# Holding a Helical Surface with a Nanobody

How do you grip a row of helices whose surface mixes charges, amides and patches of hydrocarbon? Every polar group you cover gives up water and needs something in return, and every nonpolar patch asks for a matching shape. That is the problem posed by our target, an RBD-like domain-containing protein from Actinomycetes.

Here is the target sequence: MDNVNEHAGEESTSLAATVEQIRKANYPDLDQTLVAQILEIQRRFSEDRAEARKRTEQLINQWVAADMKDRG

And here is our starting nanobody: AVQLQASGGGFVQPGGSLRLSCAASGFTNRKKVMGWFRQAPGKEREFVSYIALLSGITYYADSVKGRFTISRDNSKNTVYLQMNSLRAEDTATYYCAKLKYFWAGEAEVEVDYWGQGTQVTVSS

Folding the sequences together gives this model.
Amino acid sequence: MDNVNEHAGEESTSLAATVEQIRKANYPDLDQTLVAQILEIQRRFSEDRAEARKRTEQLINQWVAADMKDRG
Amino acid sequence: AVQLQASGGGFVQPGGSLRLSCAASGFTNRKKVMGWFRQAPGKEREFVSYIALLSGITYYADSVKGRFTISRDNSKNTVYLQMNSLRAEDTATYYCAKLKYFWAGEAEVEVDYWGQGTQVTVSS
């Protein structure tokens, strides 16, 4: 099974790969899929910080709500 | 258990359209990533598209960009693939899948669960 960015060394300056290494090492309880989506929102709306912030806040709120529904 | 049921396949002429559906059961949260893959006879299964269910962020294989649209209806626990401008090379069995991770790039897409396939045939 390949890890999430096995060959990051050749193009190793990717922020996503760096953030995932930090998450995996220091914050393993923080969901990879949540973090990766936040980073992608920031990348796609890099020229519109207000929109990036709004979409990130919406995602986090929806994620928390989904967590509450999954507790059972 | 997670179950994924793909439907909506069929025969269509080149240039036509089809809409595939994937109904999911066995998980209750919308934090997952779902996608479509396809396999033509004699070829390896290949990535088509995926969508992160909460954020709606999508990715497409280059071969289908501009022609296919993935979407979801979280209230129905269903993911769709709208296929337009179909070509003979789109002929394949299409599989719905729950992906392990959300990550950019087709080569890094890993699958947790596969659904049963639905046949799409594009022919004159």

None of these binders has been made or tested; the structures and the binding effects are all predictions. Residues are numbered sequentially along each chain, without an antibody numbering scheme. We compare each design with the best so far, which I'll call the reference.

## CDR2 and the edge of CDR3

Let's begin with Leu54Ile. Carrying this swap, the modelled complex appears more stable than the starting one. In CDR2, the leucine lies against target Leu59, Gln62 and Trp63, and isoleucine keeps the latter two. The binder also shifts, bringing its Arg30 against target Ala66 and Lys69 and into a salt bridge with Asp70. The benefit may come from that repositioning. This becomes our reference.

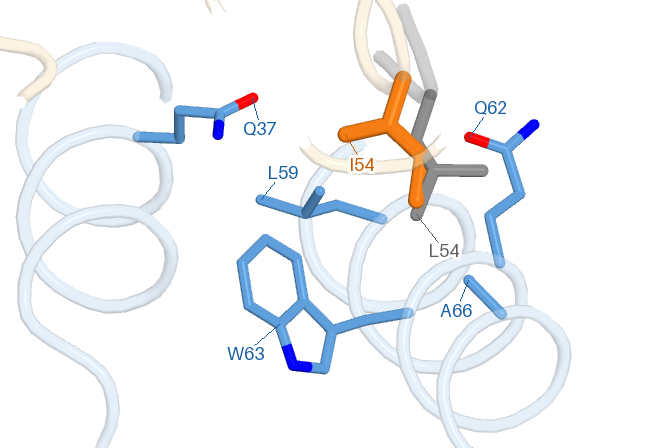
Leu54Ile near target Leu59, Gln62 and Trp63, with the old side chain gray, the new one orange and target residues blue. Here and below, any dashes link polar atoms that lie close in one sampled model; the text counts only contacts that most of the models share.

Evaluating Glu106His suggests essentially unchanged predicted binding. This CDR3 glutamate only grazes target Thr13, and histidine finds no lasting partner. As the pose moves, binder Arg30 loses its contacts while binder Asn29 gains a hydrogen bond to target Asp70, perhaps an even trade. We keep the reference.

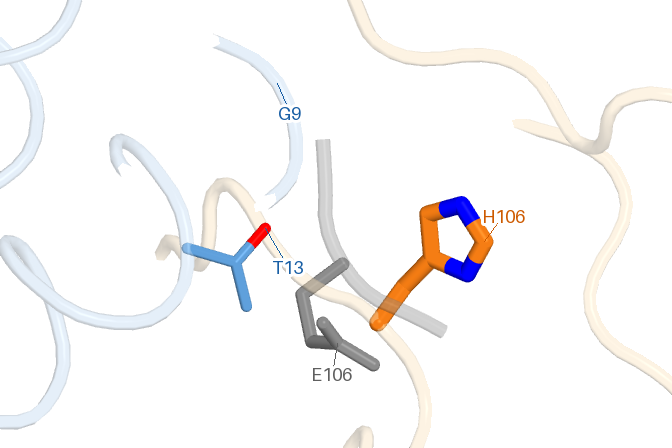
Glu106His beside target Gly9 and Thr13.

As for binding, the Ser55Tyr design is predicted to be severely impaired. The small CDR2 serine hydrogen-bonds to target Gln37. With tyrosine, no reliable pose emerges, so I can only infer that the ring carries its hydroxyl too far out to do that job. Serine stays.

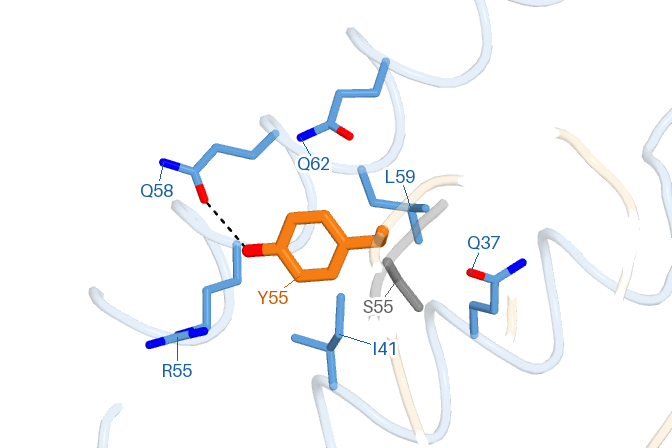
Ser55Tyr among target Gln37, Ile41, Leu59 and Gln62.

## Around CDR1

As a result of Lys31Tyr, much of the predicted affinity is lost. The binder's lysine rests along target Trp63, Ala66 and Asp67, and forms salt bridges with Asp67 and Asp70. Tyrosine, in a shifted pose, holds on to nothing steadily. A flexible chain with a positive tip seems to suit this acidic patch, and we keep it.

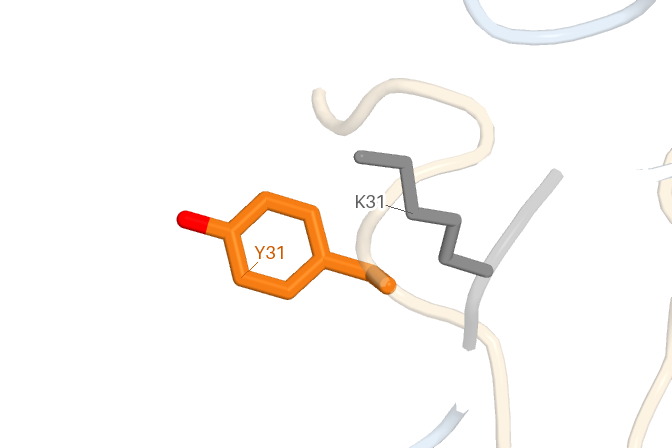
Lys31Tyr, with the old binder laid onto the new pose and no target residue near enough to draw.

Lys31Phe+Glu106Leu is expected to weaken binding greatly. Phenylalanine cannot replace the lysine's salt bridges, while leucine removes a glutamate that scarcely reaches the target. I suspect position 31, given the tyrosine result, but there is no trustworthy pose and the swaps come together. Neither is kept.

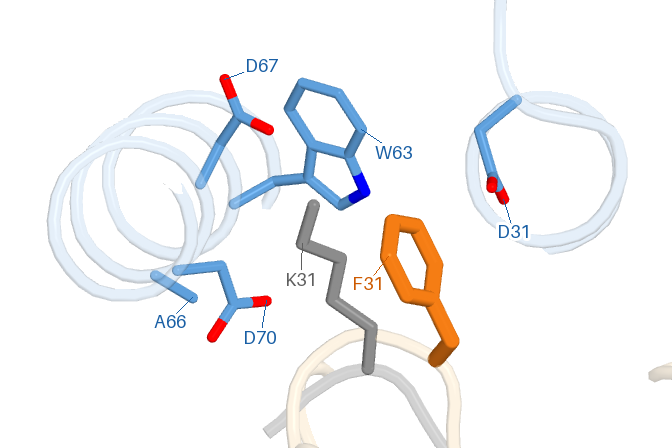
Lys31Phe near target Trp63, Ala66, Asp67 and Asp70.

With Val33Tyr+Thr58Val, the computed complex appears far less stable than the reference. Binder Val33 only brushes target Thr33, and binder Thr58, in CDR2, makes a backbone hydrogen bond to target Arg44. Valine could in principle keep that bond, so crowding by tyrosine is plausible, but without a dependable structure we can't assign blame. We drop both.

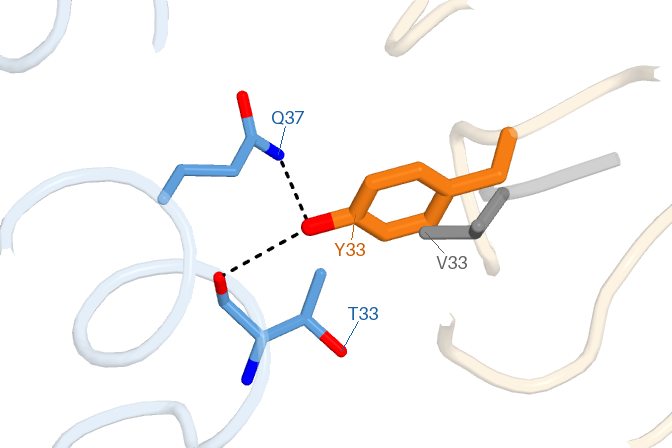
Val33Tyr beside target Thr33 and Gln37.

## Where CDR3 and CDR2 meet the helices

Assessing Phe102Ile suggests better predicted binding. The CDR3 phenylalanine covers target Thr33, Ala36, Gln37 and Glu40. Isoleucine covers just Thr33 and Ala36, keeping the backbone hydrogen bond to target Gln32.

Why might touching less help? The binder resettles: its Val33 meets target Thr33, its Ala104 meets target Leu39, and its Gly105 makes a backbone hydrogen bond to target Glu40. The smaller side chain probably lets its neighbors come closer. This is our new reference.

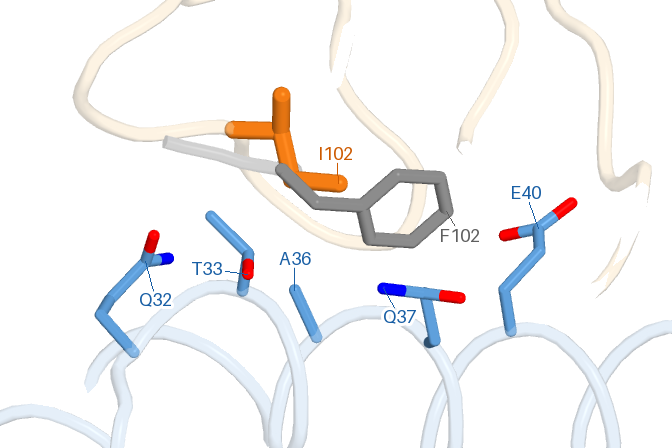
Phe102Ile with target Gln32, Thr33, Ala36, Gln37 and Glu40.

In predicted binding, the Ala52Leu+Trp103Ser design is badly impaired. Binder Ala52 sits against target Gln37, and binder Trp103 spans target Ala16, Ala17 and Glu20. The variant can't be placed with confidence. Added bulk in CDR2, lost nonpolar surface in CDR3, or both could be responsible, and we carry neither forward.

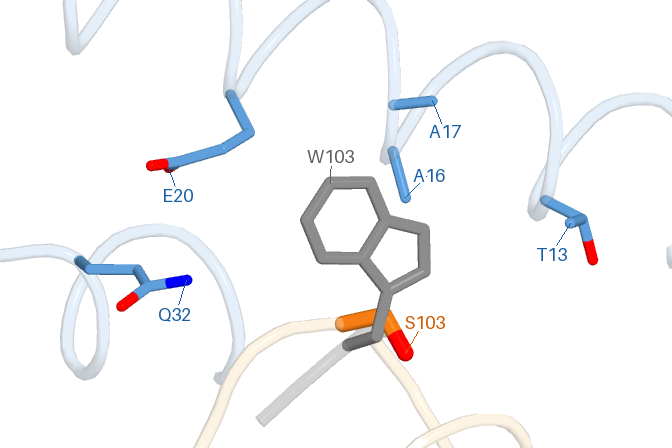
Trp103Ser near target Ala16, Ala17 and Glu20.

With Ser55Arg+Ile57Thr, computed affinity falls sharply. This pair removes the serine that bonds to target Gln37 and the isoleucine that leans on target Gln37 and Ile41. No convincing pose results, and either loss might undermine CDR2. The reference stands.

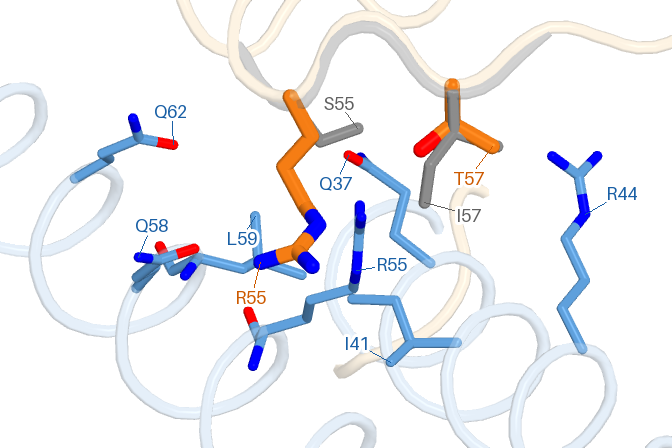
Ser55Arg+Ile57Thr laid onto the earlier design's pose, near target Gln37, Ile41 and Arg44.

Ile54Thr is expected to weaken binding by a wide margin. Yet threonine still touches target Gln62 and Trp63, and adds Leu59, so the contacts alone don't explain it. Perhaps burying a hydroxyl here costs hydration that leucine and isoleucine never have to give up. Isoleucine stays.

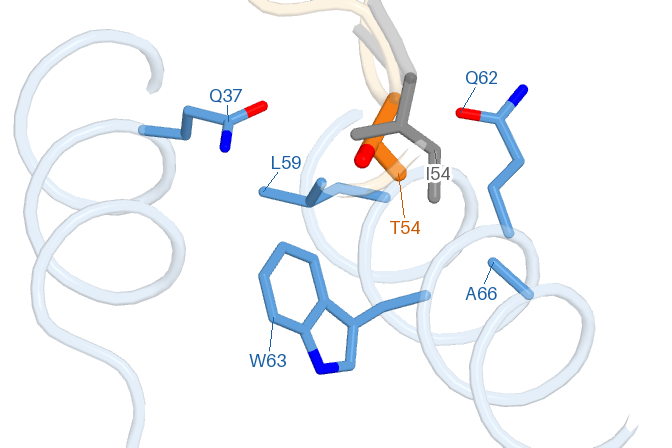
Ile54Thr beside target Leu59, Gln62 and Trp63.

Carrying Ala52Ser, the modelled complex appears less stable than the reference. Serine turns a packing contact with target Gln37 into a hydrogen bond, and binder Asn29 settles against target Asp70. But over in CDR3, Ala104 leaves target Leu39 and Gly105 loses its bond to target Glu40. The local gain apparently doesn't cover the distant losses, so we keep alanine.

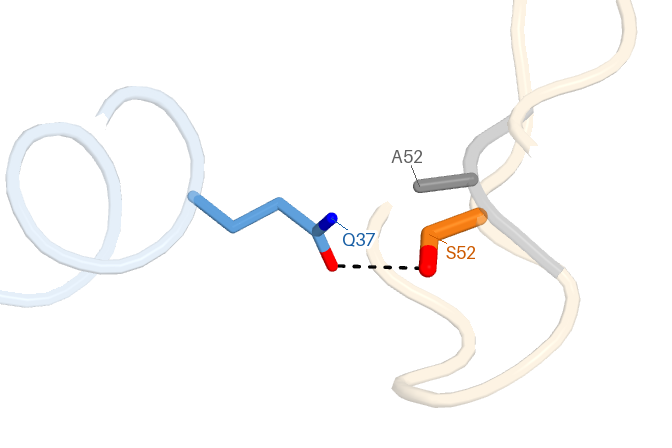
Ala52Ser beside target Gln37.

The calculation for Trp103Leu suggests better binding. Leucine keeps the tryptophan's contacts with target Ala16 and Ala17 and gives up Glu20. In the adjusted pose, binder Tyr101 takes over that glutamate, and binder Glu106 hydrogen-bonds to target Ser14, although binder Ile102 lifts off target Thr33. A compact hydrocarbon seems sufficient for these alanines. This design becomes the reference.

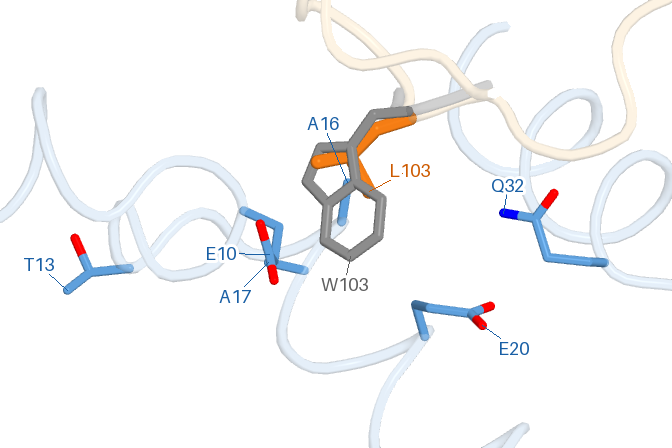
Trp103Leu with target Ala16, Ala17 and Glu20.

Binding-wise, the Ser55Lys design is predicted to be heavily impaired. The hydroxyl that bonds to target Gln37 is gone, and no credible pose appears. Tyrosine, lysine and, in a pair, arginine all fare poorly here, which points to a need for something short. We retain serine.

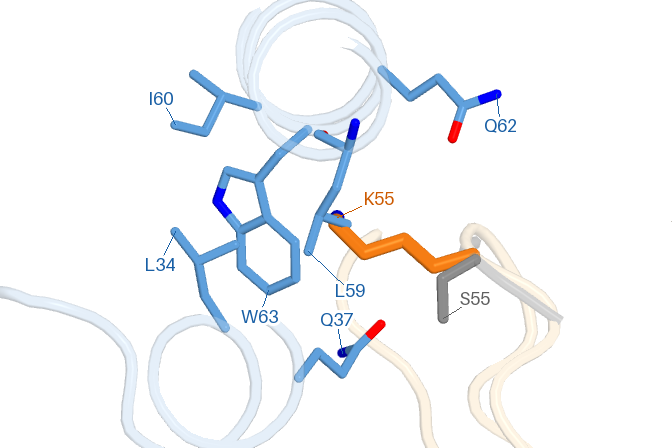
Ser55Lys laid onto the earlier design's pose, near target Gln37, Leu59 and Trp63.

## From CDR1 to the far side of CDR3

As a result of Val33Phe, a great deal of predicted affinity is lost. The binder's valine touches target Thr33, and phenylalanine reaches Gln37 as well. But the pose changes, and binder Ala104 comes away from target Leu39 and Glu40. The ring may act as a wedge, which would also fit the earlier design with tyrosine here. Valine stays.

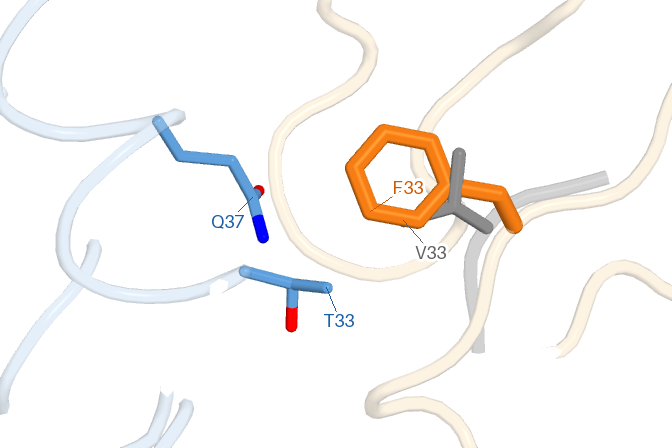
Val33Phe beside target Thr33 and Gln37.

Gly105Ser is expected to weaken binding. Glycine's backbone bond to target Glu40 disappears, and serine makes no steady contact in its place. The binder shifts: its Ile102 regains target Thr33, but its Ala104 leaves target Leu39 and Glu40, and its Glu106 releases target Ser14. The loop may need glycine's small size or backbone freedom, so we keep it.

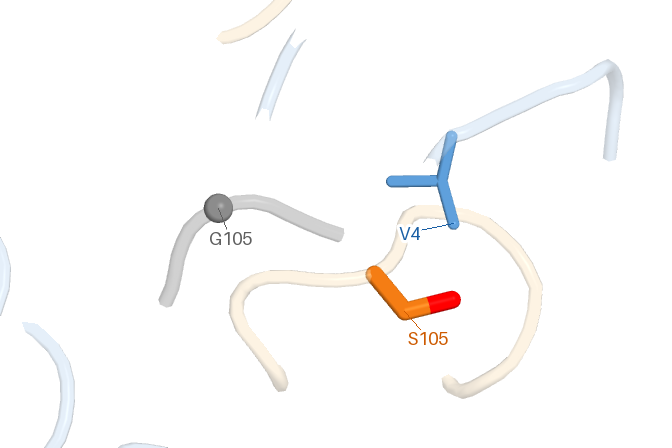
Gly105Ser, with the old binder laid onto the new pose and target Val4 drawn.

With Glu106Pro+Glu108Asp, the computed complex appears much less stable than the reference. These CDR3 glutamates contact target Ser14 and Glu10 respectively, and neither replacement finds a steady partner. Binder Ile102 regains target Thr33 as the pose moves, but binder Leu103 loses target Ala17, and binder Ala104 trades target Leu39 and Glu40 for Thr13. Proline's rigidity or aspartate's shorter reach could be the cause. We take neither.

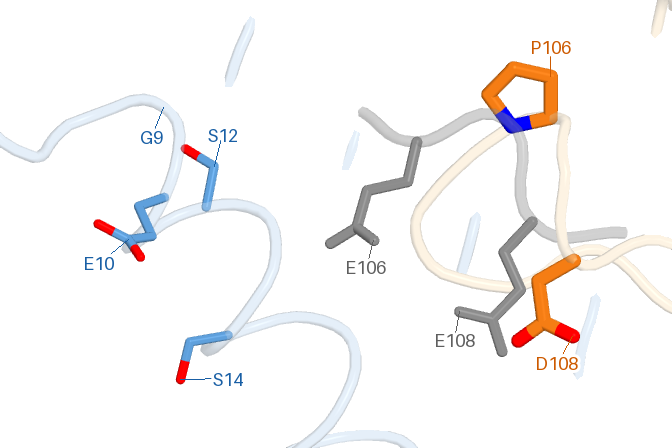
Glu106Pro+Glu108Asp near target Gly9, Glu10, Ser12 and Ser14.

Evaluating Asn29Ser+Glu106Thr suggests stronger predicted binding. In CDR1, serine preserves asparagine's hydrogen bond to target Asp70. In CDR3, threonine exchanges glutamate's bond to target Ser14 for packing against Thr13. Binder Lys31, meanwhile, loses touch with target Ala66. Shorter side chains may cost less to immobilize, and shedding a negative charge may suit an acidic target, but neither swap can be credited alone. We keep both.

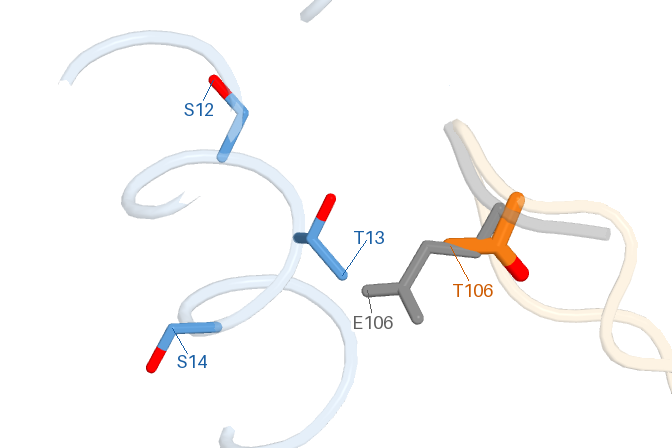
Glu106Thr beside target Ser12, Thr13 and Ser14.

## The whole interface

That design is the best overall. It carries Asn29Ser+Leu54Ile+Phe102Ile+Trp103Leu+Glu106Thr, has a confidently modelled interface, and is predicted to bind far better than the start.

Here is its sequence: AVQLQASGGGFVQPGGSLRLSCAASGFTSRKKVMGWFRQAPGKEREFVSYIALISGITYYADSVKGRFTISRDNSKNTVYLQMNSLRAEDTATYYCAKLKYILAGTAEVEVDYWGQGTQVTVSS

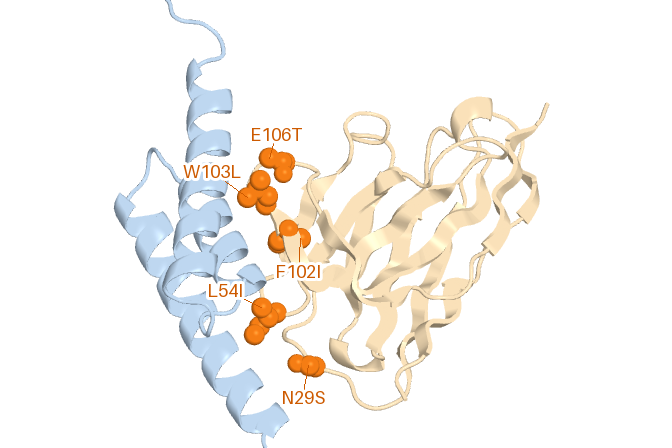
The final complex, with the target pale blue, the binder pale orange and side chains that differ from the start as orange spheres.

So what does this target want? In CDR1, the predictions favor Lys31 facing target Asp67 and Asp70, a small hydrogen-bonding residue at position 29, and a modest valine at 33. In CDR2, they favor little Ala52 and Ser55 around target Gln37, and nonpolar Ile54 against target Gln62 and Trp63. Alongside, binder Ile57 covers target Ile41, and binder Thr58 makes its backbone bond to target Arg44.

In CDR3, they favor aliphatic side chains over aromatic ones at 102 and 103, facing target Ala36 and Ala16, while binder Tyr101 rests on target Glu20 and Gln32. Small Ala104 and Gly105 hold the loop against target Leu39 and Glu40, and a neutral threonine fits at binder position 106.

The predictions warn against rings at binder positions 31 and 33, long side chains at 55, and hydroxyls at 52, 54 or 105. Above all, they disfavor gaining a local contact at the price of lifting CDR3 off the helix.